# Side-chain changes in a minibinder against MjaVIP

The target is MjaVIP (mjaVIRP), a putative type II restriction enzyme from Methanocaldococcus jannaschii. The site is a mostly helical surface in its N-terminal part, where hydrophobic side chains lie among charged ones.

Target sequence: MLHFGGFIMEINHISKILEKEREEYIRNKVEEYLKQGFSKDDAVNKANQSWRTYIGHRIQDVIYNLLKKFLKDSGLKVTTDKALNNRNLPEELDKVKRLIAINYGEYLFLPDADVIVYKVENNDIKIIAIISVKNSFRERRFETTYWKLKLKESPVTSHIKVFLATPDKDNEISYKCPNGKPKKMRIILEYELDGIYFLKEDFEETEKAKHFGKIVEDIIEISKKL

Starting minibinder, 83 residues: SDLEHFAEQMIEFAEFLIRLAEEMLEQGKPKLAIEWLEIAVRLLQMALELARKNNLDELAERIEKLIERAKELIERAEKIKES

All structures and all shifts in binding described here are computed, not measured.

At the start, the binder's first helix lies along the target stretch from Arg58 to Asp73. Its second helix follows the target's N-terminal helix from Gly6 to Glu21. Each variant is built on the template, meaning the best design so far, and is compared with it.

## The middle of the two helices

With F16Y and I39L in place, predicted binding is far stronger than for the starting design. In the first helix, binder Phe16 rests against target Asp61, Val62 and Asn65. Tyrosine keeps the ring against the latter two and gives Asp61 a hydrogen bond, a natural role for a hydroxyl beside a carboxylate. In the second helix, Leu39 keeps the isoleucine's contact with target Ile17 and also reaches Glu10. Either change could account for the gain, and both pass into the template.

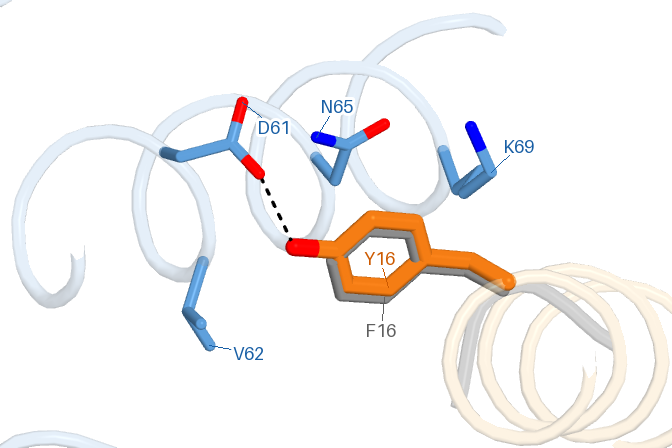
F16Y beside target Asp61, Val62, Asn65 and Lys69, with the old side chain gray, the new one orange and the target residues blue. Each close-up shows one of several predicted models, with close polar atoms joined by dashes; the text follows the consensus of the predictions, so the two can differ.

The next variant carries E35W, which probably underperforms the template in modelled binding. Binder Glu35 lies against target Ile17 and Lys20 and forms a salt bridge with the lysine. Tryptophan touches both residues but cannot pair with the charge, which may explain the apparent decline. Glu35 stays.

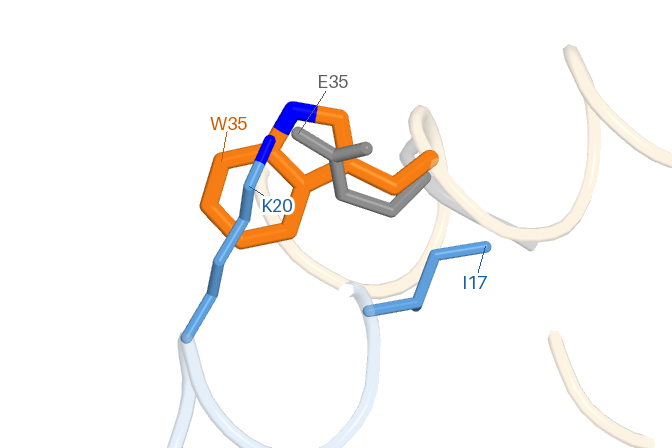
E35W with target Ile17 and Lys20.

## The start of the second helix

Given L32W, the variant is expected to bind about as well as the template. Binder Leu32 touches target Ile17 and Glu21. Tryptophan leaves Ile17, spreads across Lys20, Glu21 and Glu24, and forms a hydrogen bond with Glu24. Nearby, binder Glu35 loses its packing against target Lys20, so gains and losses may cancel. The change is not kept.

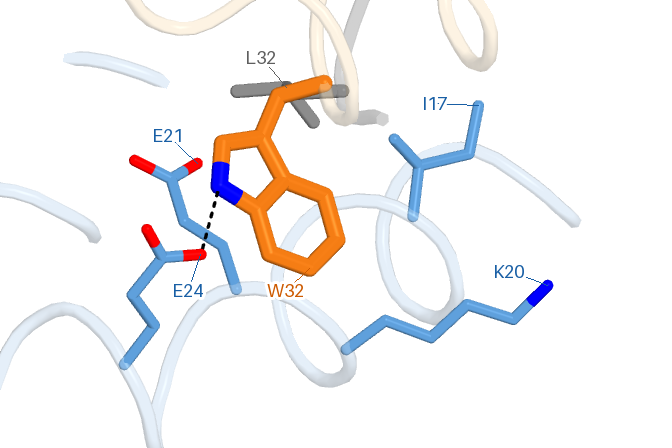
L32W with target Ile17, Lys20, Glu21 and Glu24.

With L32F instead, computed binding is stronger than for the template. Phenylalanine also leaves target Ile17 for the patch of Lys20, Glu21 and Glu24. Although charged at their tips, these side chains have nonpolar stems that can support a flat ring, and the smaller ring may fit more easily than tryptophan. Binder Lys31 gains a salt bridge to target Glu24, while binder Lys29 loses one to target Glu21. Phe32 joins the template.

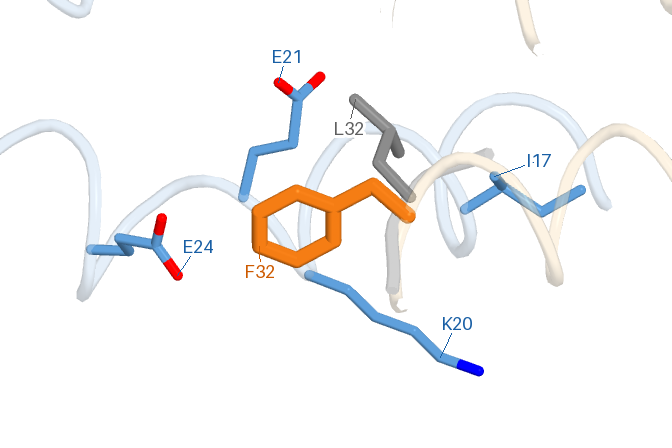
L32F with target Ile17, Lys20, Glu21 and Glu24.

This variant carries F32Q, which is predicted to bind less well than the template. Of the ring's contacts with target Lys20, Glu21 and Glu24, glutamine retains only Glu21, and the salt bridge from binder Lys31 to target Glu24 disappears. A flexible polar side chain seems to cover this patch poorly, so Phe32 remains.

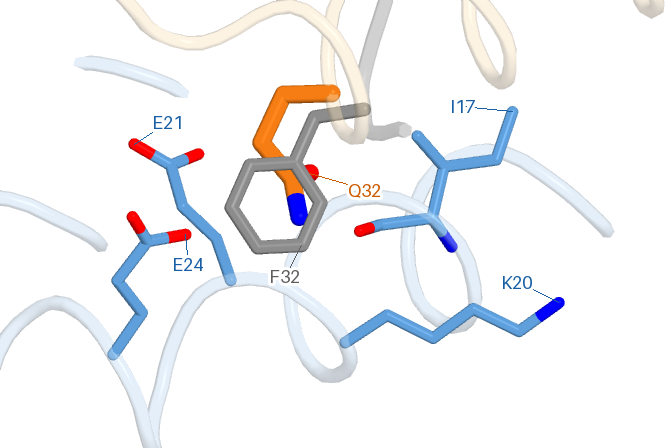
F32Q with target Ile17, Lys20, Glu21 and Glu24.

## Across the binding face

Given W36L and E49L, the variant is expected to fall far short of the template. In the second helix, binder Trp36 spans target Ile14, Ile17 and Leu18, whereas leucine reaches only Ile17. Position 49, farther along that helix, has no consistent target contact before or after. Binder Phe13 also loses touch with target Ile14, Asn65 and Phe70. Looser hydrophobic packing is a plausible cause, but the effects of the two changes cannot be separated. Neither is kept.

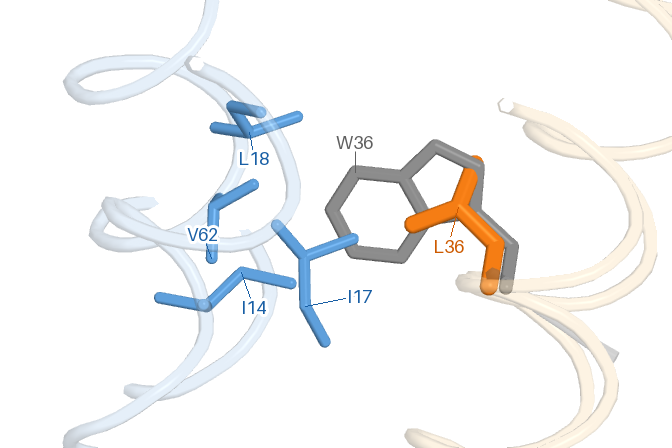
W36L with target Ile14, Ile17, Leu18 and Val62.

With M10L and F32R in place, predicted binding is far weaker than for the template. Beforehand, Met10 in the binder's first helix sits against target Phe7 and Phe70, and binder Phe32 covers target Lys20, Glu21 and Glu24. The variant cannot be placed reliably on the target, so there are no new contacts to interpret. Losing the ring may matter, though this pair alone cannot show it. The template is unchanged.

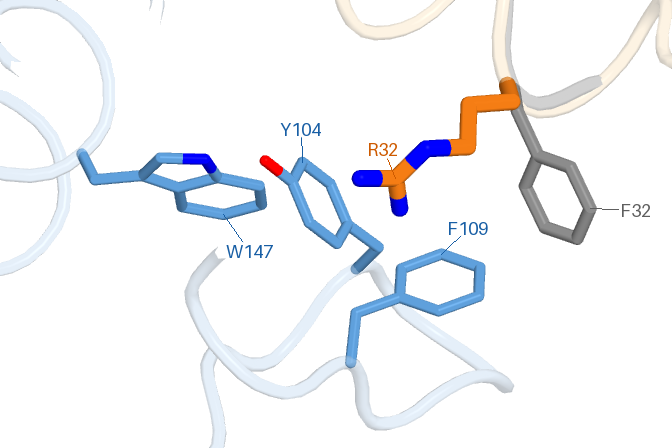
F32R, with the old binder laid onto the new pose and target Tyr104, Phe109 and Trp147 drawn.

Here the binder carries H5K and M10L, which together are predicted to outperform the template. Early in the first helix, His5 only grazes target Asp73, while lysine settles against it and brings a complementary charge. Leu10 meets target Phe7 and Phe70, as methionine does. Neither change can be credited alone, and both enter the template. Since leucine is tolerated here, F32R becomes the likelier cause of the previous variant's decline.

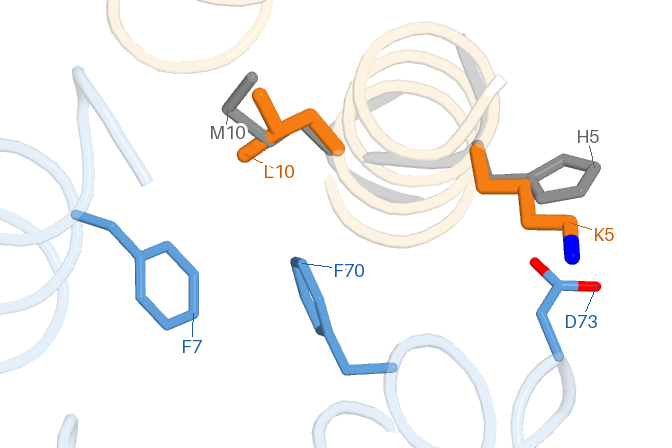
M10L and H5K with target Phe7, Phe70 and Asp73.

## Around target Glu10

Given L43D and E49H, the variant is expected to fall short of the template. Leu43, in the binder's second helix, leans on target Glu10, and aspartate puts a negative charge beside that acidic side chain. Binder Glu49 touches target His3 in this template, but histidine makes no lasting contact there. Charge repulsion is a reasonable explanation, although E49H may contribute. Both changes are dropped.

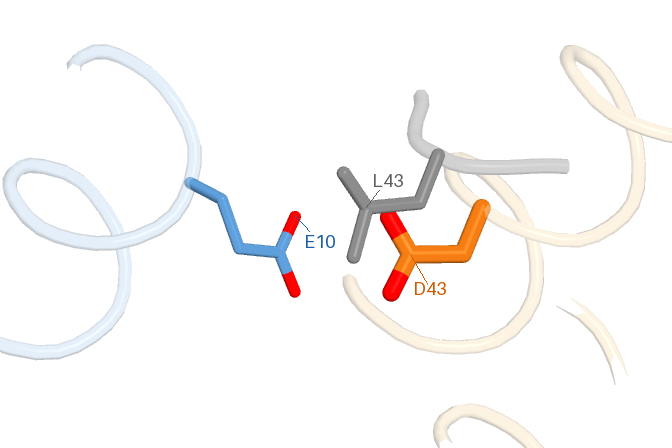
L43D with target Glu10.

With E12Y and L43Y in place, modelled binding is far weaker than for the template. In the first helix, binder Glu12 lies against target Lys69 and forms a salt bridge with Lys72. Tyrosine keeps only the Lys69 contact. Binder Tyr43 still touches target Glu10, and adds contact with Phe7 and a hydrogen bond to the backbone of Ile11. Meanwhile, binder Gln9 loses its hydrogen bonds to target Asp73 and the Phe70 backbone. The lost polar interactions may outweigh the additions, or the larger ring at position 43 may shift the binder. Neither change is kept.

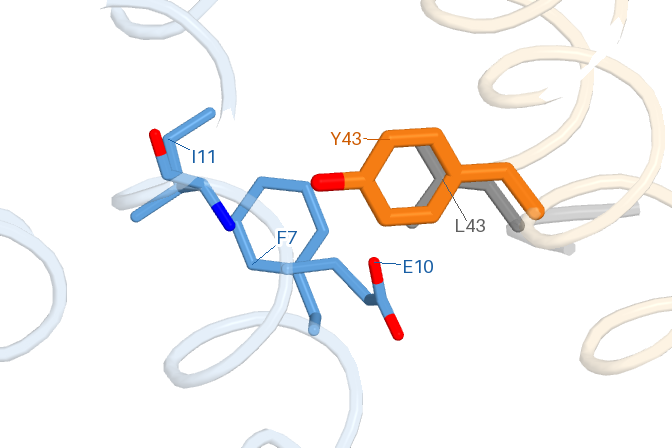
L43Y with target Phe7, Glu10 and Ile11.

## Along target Ile14 to Glu24

This variant carries W36I, which is predicted to bind more strongly than the template. Binder Trp36 covers target Ile14, Ile17 and Leu18, yet isoleucine only brushes the last two, so the local contacts do not explain the gain. Elsewhere, binder Gln27 and Gly28 gain backbone hydrogen bonds to target Asn28 and Arg27, respectively, and binder Phe13 reaches target Ile14. The hydrogen bond from binder Tyr16 to target Asp61 is among the contacts lost.

Isoleucine may let the binder settle differently. Smaller size is not a safe rule, however, because the variant with leucine here, alongside E49L, fares far worse. Ile36 joins the template.

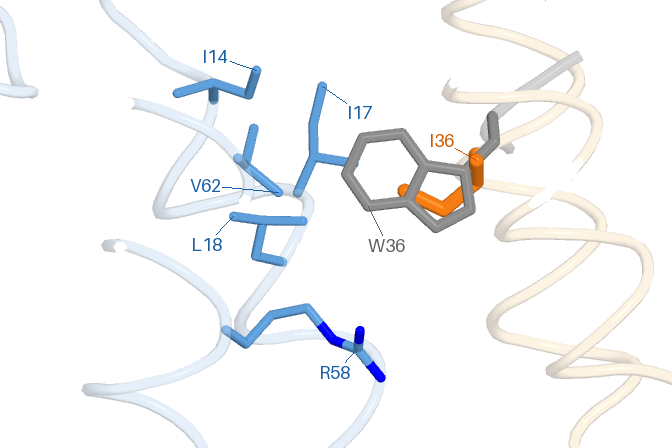
W36I with target Ile14, Ile17, Leu18, Arg58 and Val62.

Given K31Y, the variant is expected to bind far less well than the template. Near the start of the second helix, binder Lys31 now forms a salt bridge with target Glu23 and meets Glu24 through packing and a backbone hydrogen bond. With tyrosine, the modelled complex is too uncertain to assign contacts. Removing a positive charge from beside this acidic patch plausibly explains the loss, and Lys31 stays.

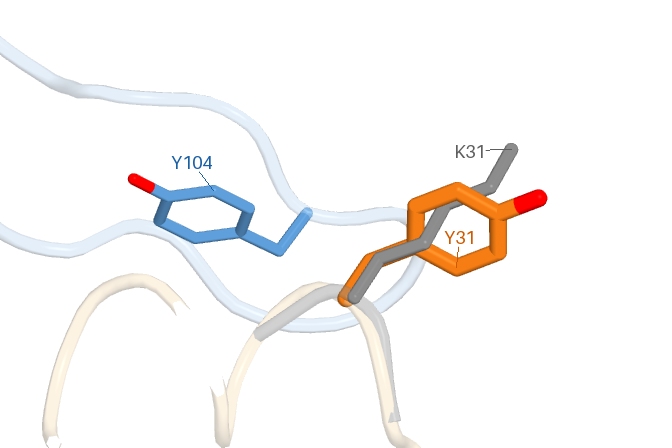
K31Y, with the old binder laid onto the new pose and target Tyr104 drawn.

## The first helix near target Phe70

With Q9P in place, predicted binding is about the same as for the template. Binder Gln9 rests on target Phe70 and forms a hydrogen bond with Asp73. Proline keeps only the Phe70 contact, and binder Phe6 and Phe13 lose touch with that target ring. Proline also tends to disturb helices, so the even outcome is not readily explained by these contacts. The template keeps Gln9.

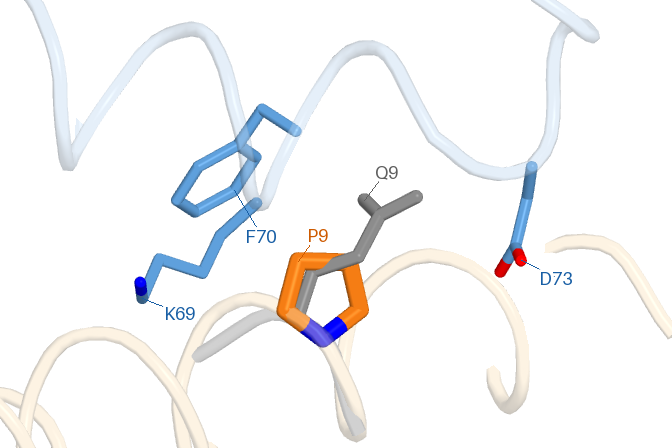
Q9P with target Lys69, Phe70 and Asp73.

Here the binder carries F13I and F32Y, which are predicted to underperform the template by a wide margin. Binder Phe13 bridges two target helices, touching Ile14 on one and Val62, Asn65, Leu66, Lys69 and Phe70 on the other. Binder Phe32 lies against target Leu18, Lys20 and Glu21, with a backbone hydrogen bond to Glu24. No dependable arrangement emerges for the variant. Isoleucine may be too short to fill the space at position 13, but the added hydroxyl at position 32 could also be responsible. Neither change is kept.

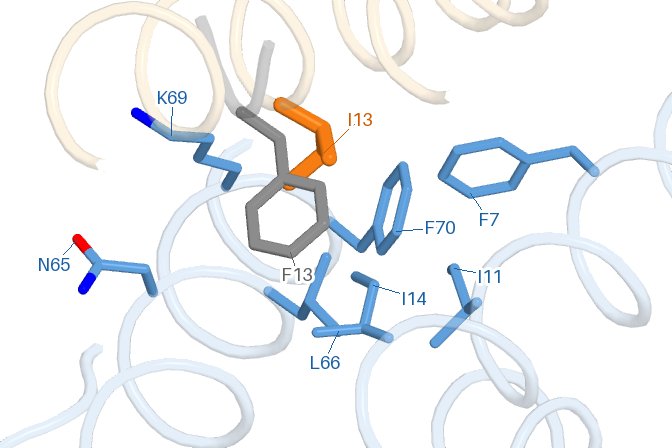
F13I with target Phe7, Ile11, Ile14, Asn65, Leu66, Lys69 and Phe70.

## The whole interface

The best design of the series carries H5K, M10L, F16Y, L32F, W36I and I39L. It is predicted to bind far more strongly than the start, and its interface is modelled with confidence.

Final sequence: SDLEKFAEQLIEFAEYLIRLAEEMLEQGKPKFAIEILELAVRLLQMALELARKNNLDELAERIEKLIERAKELIERAEKIKES

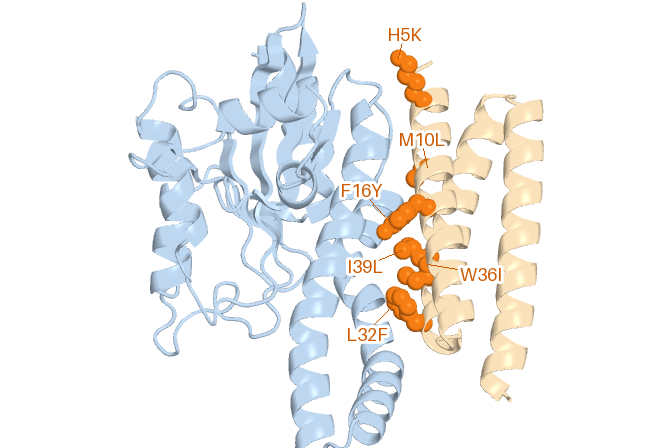
The final complex, with the target pale blue, the binder pale orange and the side chains that differ from the start shown as orange spheres.

The predictions favor a hydrophobic center shared by both binder helices. On the first, Phe6 and Leu10 meet target Phe7 and Phe70, binder Phe13 spans the two target helices, and binder Tyr16 lies against target Val62 and Asn65. On the second, Leu39, Leu43 and Met46 follow the target's N-terminal helix. Single changes support phenylalanine over leucine or glutamine at position 32, where tryptophan only matches leucine, and isoleucine over tryptophan at position 36. Support for binder Lys5, Leu10, Tyr16 and Leu39 comes only from paired changes.

Around that center, the predictions favor complementary charges: binder Glu12, Lys29, Lys31, Glu35 and Arg42 pair with target Lys72, Glu21, Glu23, Lys20 and Glu10, respectively. They argue against trading the charge for an aromatic ring at position 31, and probably at position 35. With less certainty, because each comes with a second change, they also disfavor tyrosine at 12, isoleucine at 13, arginine or tyrosine at 32, leucine at 36, and aspartate or tyrosine at 43.